Reshaping a nanobody loop by loop against the ParE toxin

The target is the ParE toxin of a type II toxin-antitoxin system (parDE) from Verrucomicrobiales, and the binder is a nanobody. ParE is the toxic half of its pair, normally held in check by the ParD antitoxin. The site poses a mixed chemical problem: a strand edge and a neighboring helix offer greasy side chains to bury, but acidic residues are scattered among them. A binder has to cover the oily patches without leaving its own polar groups stranded, and answer the negative charge where it can.

Target sequence: MAFEVITHPEVLEELDEAMTYLQGRSLWSAERLLGEYDSHIAKITASPSGYHFVYREYRRINLKRFSYHVIYRVRDTSIYVIALAHDKRHPDYWKHHIQDEEQG

Starting nanobody: QVQLQESGGGLVQPGGSLTLSCAASGYTFSTYIMGWFRQAPGKENEGVAAILVRLGYTTYADSVKGRFTISRDNAKDTVYLRMNSLKPEDTAIYYCASSRWFSLSVSEYKYWGQGTQVTVSS

Structure prediction before any mutation:
């Protein structure tokens, strides 16, 4: 059964901000970040329960070449992508995204 | 309240093209994800394409990749679905819808238009 990927819009905002920052420093780093983000979403889809919990039902996967991680949750046959967070950002900042998930 | 109105449906021959429009009102346009869905006779409603309106990120169902393009015109609060290389299998009622989540999942969409018929037939 293929898992549906459902992404919080703030994740795409976070990705865009990170790519914009990297474009100012390296010609190809933004494309590499996008590729690594996509690759890690594919890893989550292939093994939804394969990464450790960090808070309640939410799990974390670290990107390899960038100091970012993805927060996600599995519900039935869906994967909810909650955050793309820089590793040095406050660990609780994304929890307001949980309220959006509960509302909808 | 978000209100959505589709237009642009019609009868077209296989291999033809058609562009659907979805006019949105309520000025939540820039903070929402807009999607196109379709329901063929006797089949389940399915996601076709979605766009994050503010940034323009898109996603497509595998069955339409390379043939369909979703786009937006934020000045007009309108989302488009350009459909090329149409096949009889694309025959359906097409709906636009809005969501707070970037997804092709029907269950994540709260506001729906009334639909526009697309018929692909010889």
């Amino acid at each position: 059964m293929a898992f549906e990927v459902i992404t919080h819009p703030e994740v795409l905002e976070e990705l865009d901000e990170a790519m914009t920052y990297l474009q100012g420093r390296s010609l190809w780093s933004a494309e590499r970040l996008l590729g690594e983000y996509d690759s890690h979403i594919a890893k989550i889809t292939a093994s939804p329960s394969g990464y450790h919990f960090v808070y309640r039902e939410y799990r974390r996967i670290n990107l390899k070449r960038f100091s970012y991680h993805v927060i996600y949750r599995v519900r039935d046959t869906s994967i909810y992508v909650i955050a793309l967070a820089h590793d040095k950002r406050h660990p609780d900042y994304w929890k307001h995204h949980i309220q959006d998930e509960e509302q909808g | 309240q978000v209100q959505l109105q589709e237009s642009g449906g019609g009868l077209v021959q296989p291999g033809g093209s058609l562009t659907l429009s979805c006019a949105a009102s309520g000025y939540t346009f820039s903070t929402y994800i807009m999607g196109w869905f379709r329901q063929a006779p006797g089949k389940e409603n399915e996601g076709v394409a979605a766009i994050l309106v503010r940034l323009g990120y898109t996603t497509y169902a595998d069955s339409v990749k390379g043939r369909f393009t979703i786009s937006r015109d934020n000045a007009k609060d309108t989302v488009y679905l350009r459909m090329n290389s149409l096949k009889p299998e694309d025959t359906a009622i097409y709906y636009c819808a809005s969501s707070r989540w970037f997804s092709l999942s029907v269950s994540e969409y709260k506001y729906w238009g009334q639909g526009t018929q697309v018929t692909v037939s010889s």

Residues are numbered sequentially along each chain as shown. Every structure and every outcome below is a computed prediction, so laboratory experiments could tell a different story.

In the starting model, the CDR3 loop of the nanobody does most of the work. Its Trp101 lies against target residues Ile6, Thr7, His8, Tyr80, Ile82 and Glu101, while Phe102 pairs backbone to backbone with Thr7 and also covers Leu12. Ser103 and Glu108 touch Ile6, Glu108 hydrogen-bonds to Tyr80, Ser105 hydrogen-bonds to Glu4, and Arg100 forms a salt bridge with Asp100. From CDR2, Leu52 and Tyr57 rest on Leu12, Leu55 sits by Glu13 and Asp16, and Arg54 forms a salt bridge with Glu13. Ile33 in CDR1 touches Pro9.

1. The first mutation is phenylalanine 102 to glycine, in CDR3. Predicted affinity falls sharply, and the starting design remains the parent sequence. Phe102 covers the target's Thr7 and Leu12 with its ring, besides its backbone hydrogen bond to Thr7. Glycine has no side chain to offer, and the model no longer places the mutant with any confidence. The likely reason is the loss of that hydrophobic cover.

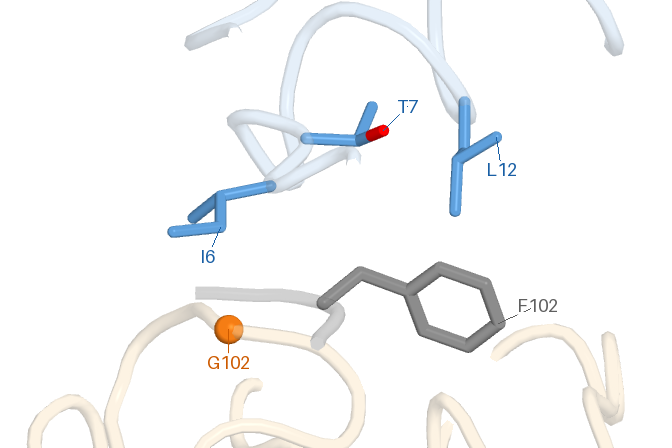
Close-up of phenylalanine 102 to glycine, laid onto the earlier design's pose, with the old side chain in gray, the new residue in orange and target residues Ile6, Thr7 and Leu12 in blue. Here and below, any dashes link polar atoms that lie close in one sampled model; the text follows the consensus of the predictions, so the two can differ.

2. Next comes tyrosine 57 to phenylalanine, in CDR2. Predicted binding is stronger, and the mutant becomes the parent sequence. Tyr57 touches only Leu12 on the target helix; Phe57 touches Leu12, Leu15 and Asp16. The mutation removes a single hydroxyl, so the gain plausibly reflects a less polar ring being better suited to the two leucines.

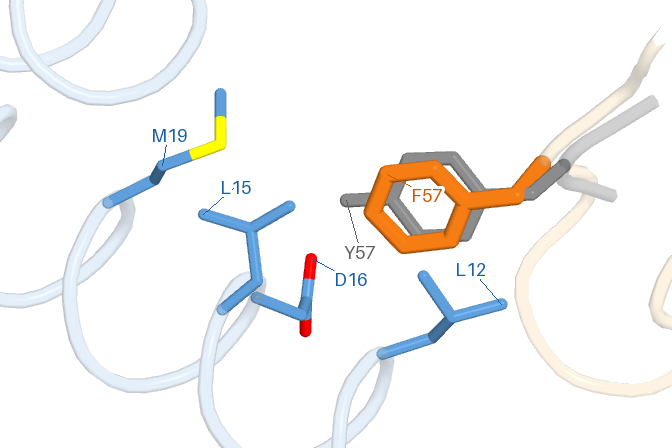
Close-up of tyrosine 57 to phenylalanine, with target residues Leu12, Leu15, Asp16 and Met19.

3. In CDR1, isoleucine 33 is changed to methionine. Predicted binding is much weaker, so the parent sequence keeps its isoleucine. Ile33 rests on the target's Pro9, at the start of the helix. With methionine the model finds no trustworthy arrangement of the two proteins. Both side chains are hydrophobic, so greasiness alone can't be the issue; methionine's longer, more flexible chain may fit less well here.

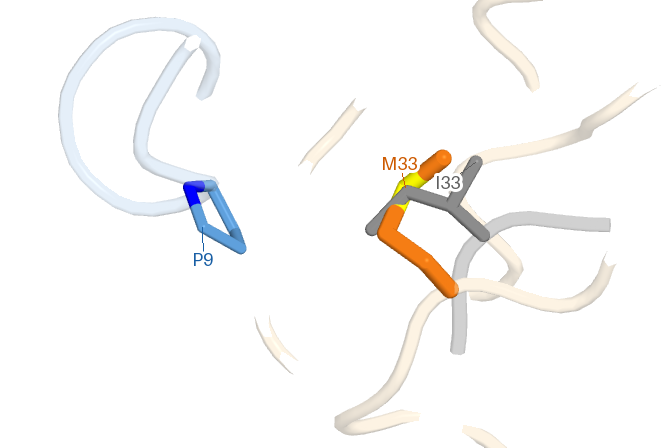
Close-up of isoleucine 33 to methionine, with target residue Pro9.

4. Two CDR3 mutations arrive together: tryptophan 101 to leucine and serine 103 to glutamate. Predicted affinity drops steeply, and the parent sequence stands. Trp101 spans Ile6, Thr7, His8, Tyr80, Ile82 and Glu101 of the target, and Ser103 sits against Ile6. In the double mutant, neither residue has a dependable position. Leucine is too small to cover so wide an area, and glutamate brings a charge to a greasy neighbor; either could be responsible, and this trial can't separate them.

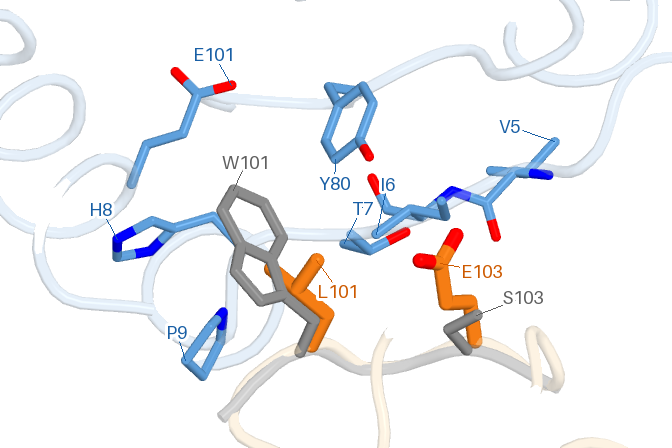
Close-up of tryptophan 101 to leucine and serine 103 to glutamate, laid onto the earlier design's pose, with target residues Val5, Ile6, Thr7, His8, Pro9, Tyr80 and Glu101.

5. Position 102 returns, this time as phenylalanine to tyrosine. Predicted affinity is essentially unchanged, and the parent sequence keeps phenylalanine. The contacts match the outcome: before and after, residue 102 shares a backbone-to-backbone hydrogen bond with the target's Thr7 and packs against Thr7 and Leu12. The added hydroxyl seems to be tolerated without earning anything, which suggests that the aromatic ring is what counts.

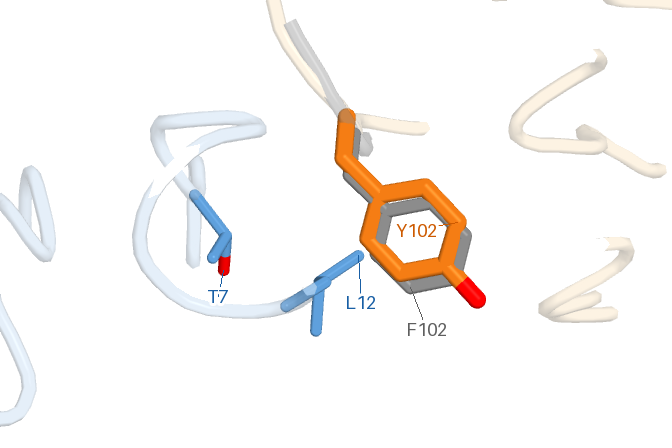
Close-up of phenylalanine 102 to tyrosine, with target residues Thr7 and Leu12.

6. Phenylalanine 102 to leucine is now paired with glutamate 108 to leucine, both in CDR3. Predicted binding is far weaker, and neither mutation is kept. In the parent sequence, Phe102 covers Thr7 and Leu12, while Glu108 touches Ile6 and hydrogen-bonds to Tyr80 on the target. The mutant has no reliable pose. Leucine at 108 can't make a side-chain hydrogen bond, and leucine at 102 lacks a ring, but the blame can't be divided between them from this result.

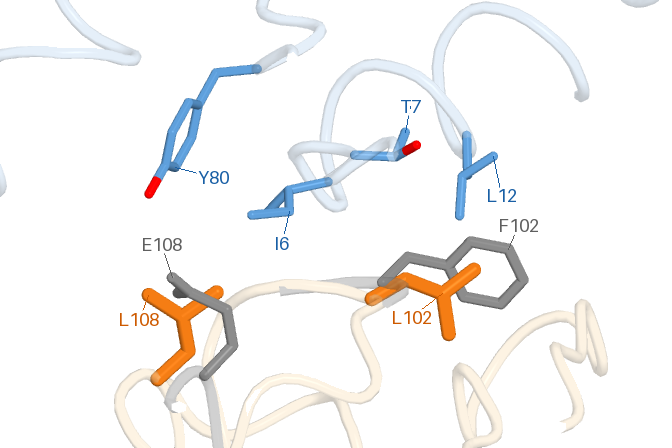
Close-up of phenylalanine 102 to leucine and glutamate 108 to leucine, with target residues Ile6, Thr7, Leu12 and Tyr80.

7. This mutant combines leucine 52 to lysine in CDR2 with tryptophan 101 to tyrosine in CDR3. Predicted affinity falls heavily, leaving the parent sequence in place. Leu52 rests on the target's Leu12, and Trp101 covers its broad patch around Ile6 and His8. Both contacts become uncertain in the mutant. Lysine puts a charge where a greasy side chain met a leucine, and tyrosine is smaller than tryptophan; either change, or both, may explain the loss.

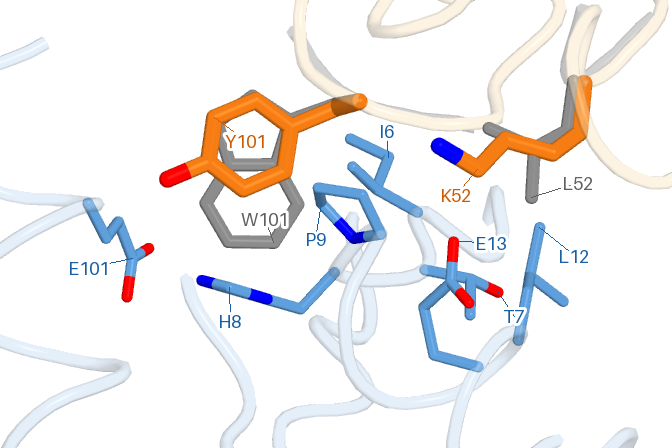
Close-up of tryptophan 101 to tyrosine and leucine 52 to lysine, with target residues Ile6, Thr7, His8, Pro9, Leu12, Glu13 and Glu101.

8. Arginine 100 to serine is combined with phenylalanine 102 to tyrosine, both in CDR3. Predicted binding is stronger, and both mutations enter the parent sequence. By this stage Arg100 makes only slight contact with the target's Pro9, Asp100 and Gln103, without the salt bridge of the starting model; Ser100 grazes Pro9 alone. Tyr102 keeps every contact of Phe102. Since the tyrosine mutation was neutral by itself in this same parent, the gain probably comes from position 100, perhaps because a long charged side chain was doing little there. An effect of the pair together can't be excluded.

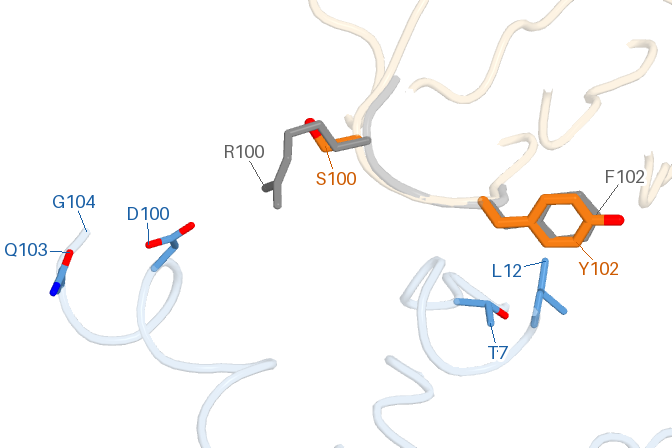
Close-up of phenylalanine 102 to tyrosine and arginine 100 to serine, with target residues Thr7, Leu12, Asp100, Gln103 and Gly104.

9. Serine 103 to arginine is tried alone. Predicted affinity collapses, and serine stays in the parent sequence. The small Ser103 sits against the target's Ile6; with arginine in its place, the model gives no interface worth trusting. A bulky, charged side chain is a poor match for a place where a small one meets isoleucine, which is the simplest inference.

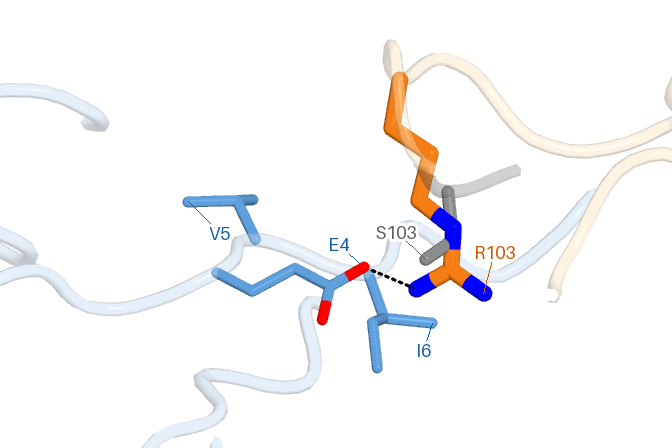
Close-up of serine 103 to arginine, with target residues Glu4, Val5 and Ile6.

10. Serine 100 to tyrosine follows. Predicted binding is weaker, so the parent sequence retains serine. On paper the mutant looks richer: Tyr100 hydrogen-bonds to the target's His8 and Asp100 and packs against both, as well as Pro9, where Ser100 made only a glancing contact. Meanwhile, the nanobody's Ile33 loses its hold on Pro9. That displacement may be part of the cost, but the contacts don't fully account for the result.

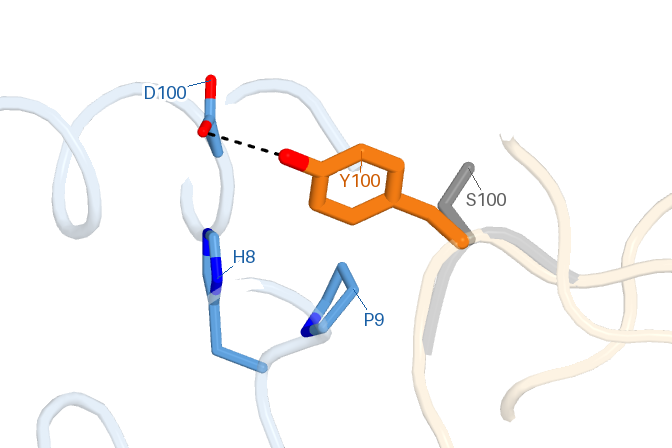
Close-up of serine 100 to tyrosine, with target residues His8, Pro9 and Asp100.

11. Tyrosine 102 to leucine tests a leucine here without any partner mutation. Predicted affinity falls by a large margin, and tyrosine is retained. Leu102 keeps the backbone pairing with the target's Thr7 and still touches Leu12, but it no longer packs against Thr7. Hydrophobicity by itself therefore seems insufficient; losing the broad aromatic ring is the likely problem.

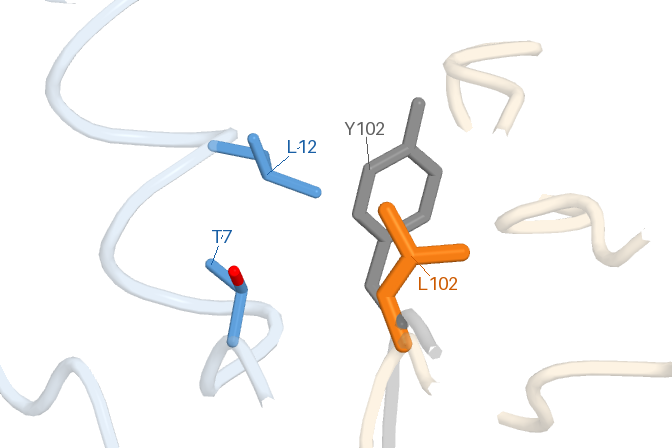
Close-up of tyrosine 102 to leucine, with target residues Thr7 and Leu12.

12. The same position then takes a larger ring, tyrosine 102 to tryptophan. Predicted binding is much weaker, and the parent sequence is unchanged. Trp102 preserves the backbone hydrogen bond to Thr7 and the packing on Thr7 and Leu12. What disappears is a contact elsewhere, between the nanobody's Phe57 and the target's Leu15. The extra bulk may disturb its surroundings, though one lost contact seems a thin explanation for so large a drop.

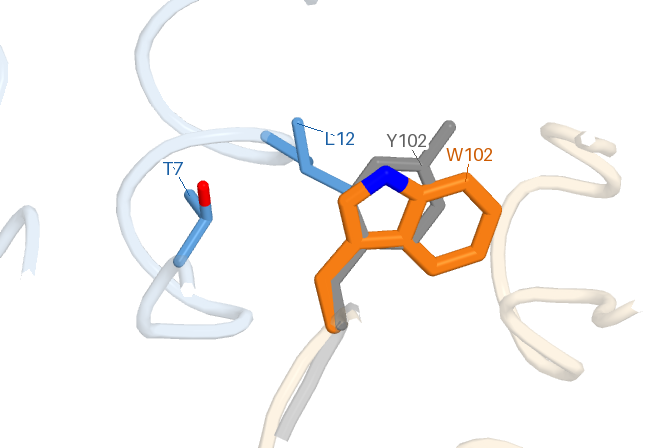
Close-up of tyrosine 102 to tryptophan, with target residues Thr7 and Leu12.

13. Two more CDR3 mutations come as a pair: tryptophan 101 to glutamate and glutamate 108 to isoleucine. Predicted affinity is greatly reduced, and the parent sequence carries on. Trp101 covers Ile6, Thr7, His8, Tyr80 and Ile82, while Glu108 touches Ile6 and Tyr80 and hydrogen-bonds to Tyr80. None of this survives with any certainty. Swapping a large aromatic for a negative charge on a mostly greasy patch looks costly, but the loss of the polar group at 108 may contribute too.

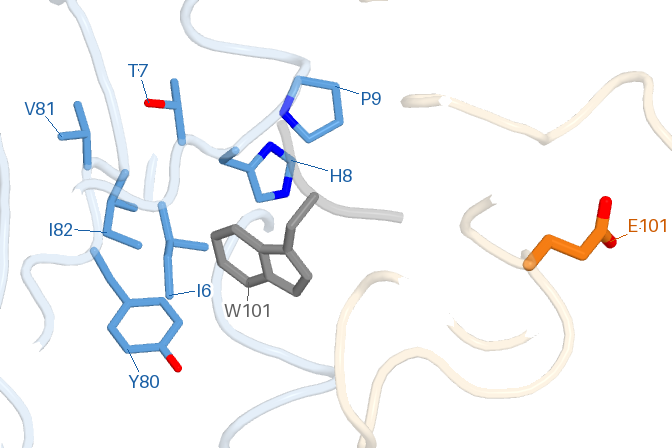
Close-up of tryptophan 101 to glutamate, laid onto the earlier design's pose, with target residues Ile6, Thr7, His8, Pro9, Tyr80, Val81 and Ile82.

14. Arginine 54 to lysine in CDR2 is joined with tyrosine 102 to glutamine in CDR3. Predicted binding is far weaker, and both original residues stay. Curiously, the listed contacts are all preserved: Lys54 keeps the salt bridge with the target's Glu13, and Gln102 keeps its backbone bond to Thr7 and its packing on Thr7 and Leu12. The contacts thus don't explain the drop. Replacing an aromatic ring with a polar chain beside Leu12 is a reasonable suspect, but the lysine isn't cleared.

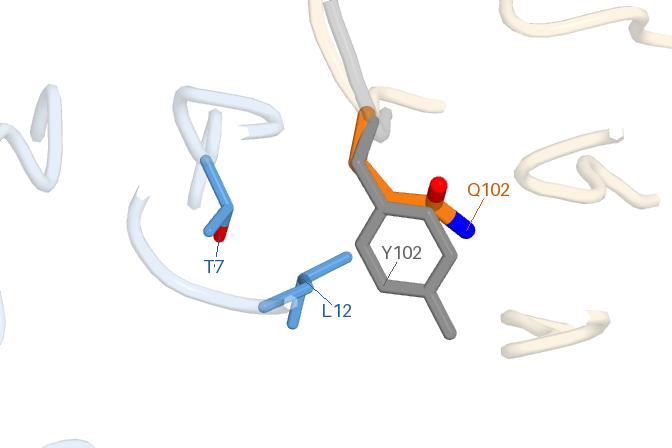
Close-up of tyrosine 102 to glutamine, with target residues Thr7 and Leu12.

15. Leucine 55 to phenylalanine, in CDR2, is next. Predicted affinity drops severely, and leucine remains in the parent sequence. Leu55 nestles by Glu13 and Asp16 on the target helix, and the mutant has no well-defined pose. Both side chains are hydrophobic, so size is the likelier difference: the ring may simply be too large for this spot.

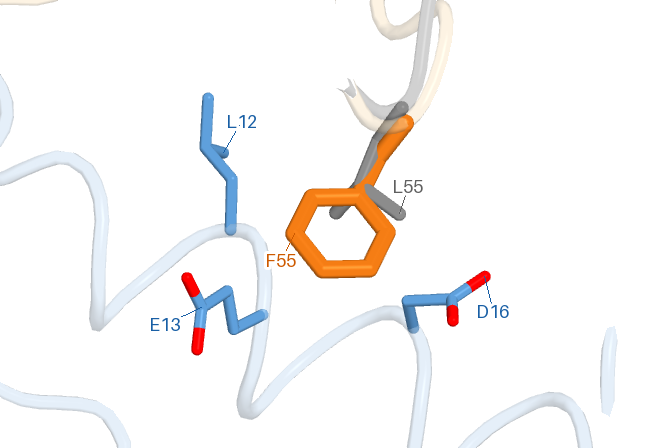
Close-up of leucine 55 to phenylalanine, with target residues Leu12, Glu13 and Asp16.

16. The same kind of mutation is made nearby in CDR2, leucine 52 to phenylalanine. Predicted binding is stronger, and the mutant becomes the new parent sequence. Leu52 touched only Leu12; Phe52 reaches Pro9, Leu12 and Glu13 on the target. Ile33 gives up its contact with Pro9, which Phe52 now covers. The larger hydrophobic surface probably more than repays that loss.

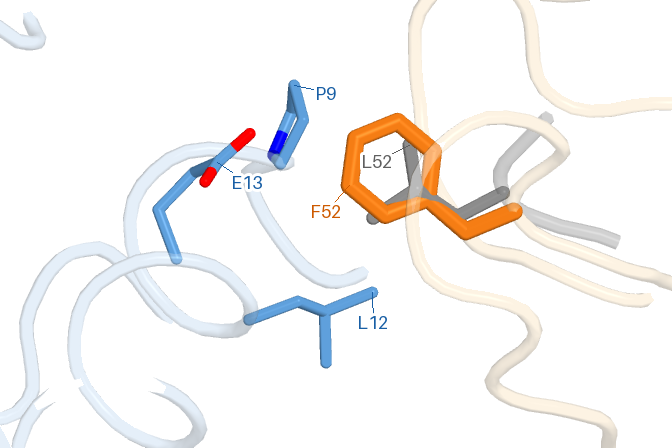
Close-up of leucine 52 to phenylalanine, with target residues Pro9, Leu12 and Glu13.

17. Glutamate 108 to aspartate changes the length of the side chain but not its charge. Predicted affinity falls, though not catastrophically, and glutamate is kept. Asp108 still packs against the target's Ile6 but loses the hydrogen bond to Tyr80. The shorter acid probably can't reach it.

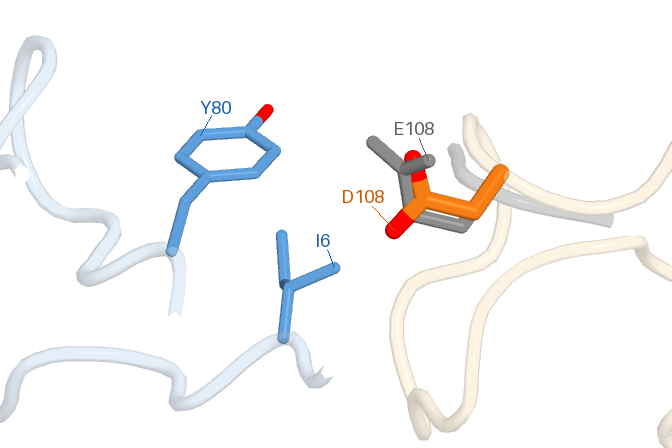
Close-up of glutamate 108 to aspartate, with target residues Ile6 and Tyr80.

18. Phenylalanine 52 to arginine in CDR2 is paired with serine 105 to glycine in CDR3. Predicted binding is much weaker, and the parent sequence holds. Phe52 covers Pro9, Leu12 and Glu13, while Ser105 hydrogen-bonds to the target's Glu4. The mutant's pose can't be relied on. Arginine swaps a greasy ring for a charged chain, and glycine removes the serine hydroxyl; the two effects remain entangled.

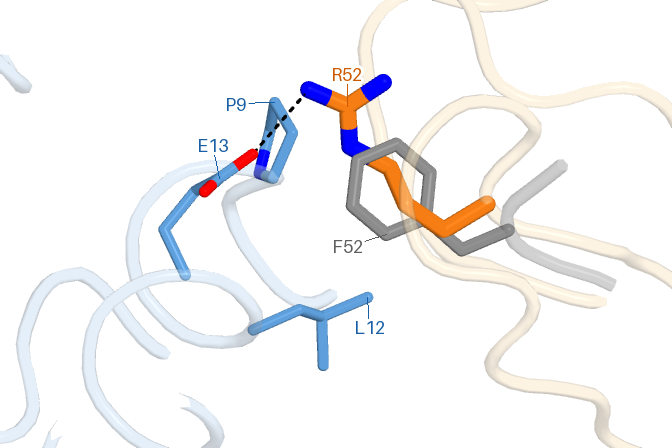
Close-up of phenylalanine 52 to arginine, with target residues Pro9, Leu12 and Glu13.

19. Last, serine 100 becomes lysine. Predicted affinity stays level, and the parent sequence keeps serine. Like Ser100, Lys100 makes only marginal contact with the target's Pro9. With so little interface on either side of the mutation, a flat result is unsurprising.

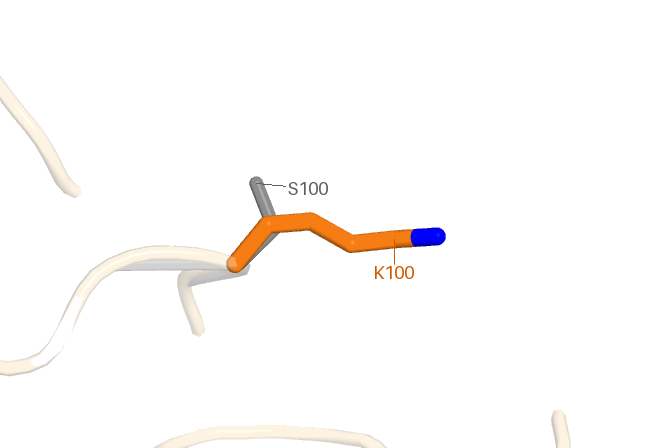
Close-up of serine 100 to lysine, with no target residue close enough to be drawn.

The best design overall is therefore the parent sequence set in trial 16. It differs from the start by phenylalanine 52, phenylalanine 57, serine 100 and tyrosine 102, and its predicted binding is far stronger than that of the starting nanobody.

Final nanobody: QVQLQESGGGLVQPGGSLTLSCAASGYTFSTYIMGWFRQAPGKENEGVAAIFVRLGFTTYADSVKGRFTISRDNAKDTVYLRMNSLKPEDTAIYYCASSSWYSLSVSEYKYWGQGTQVTVSS

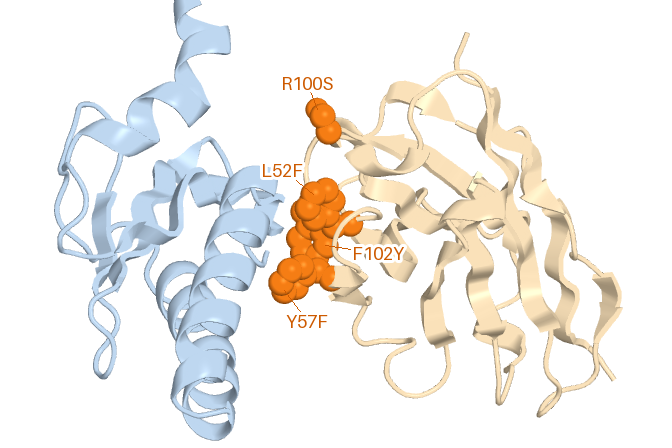
The whole final complex, with the target in pale blue, the nanobody in pale orange and the side chains that differ from the start as orange spheres.

What this target wants, as far as the predictions go, is an aromatic and hydrophobic surface with a few well-placed polar groups. On the helix, they favor phenylalanine at 52 and 57, covering Pro9, Leu12 and Leu15. Leucine suits 55, where phenylalanine is strongly disfavored, so a bigger ring isn't a general remedy. Arg54 pairs with Glu13; lysine can keep that salt bridge, but its effect on affinity was never isolated. Isoleucine is favored over methionine at 33, even though its contact with Pro9 is absent from the final model.

Along the strand, position 102 needs a phenylalanine or tyrosine: glycine, leucine and tryptophan each cost heavily on their own. Trp101 anchors the widest patch, and every mutant lacking it does badly, though always alongside a second mutation. Position 103 favors a small serine over arginine, and glutamate also appeared there in a much weaker pair. Glu108 should keep both its acid and its length to hold Tyr80. Ser105 offers a hydrogen bond to Glu4, but its worth remains untested by itself.

Position 100 is more permissive. Serine and lysine are predicted to be equivalent, tyrosine is worse despite its added contacts, and arginine is probably worse than serine. The things to avoid are charges placed against the greasy patches, bulk where a small side chain fits, and the assumption that more contacts, or even the same contacts, guarantee stronger predicted binding.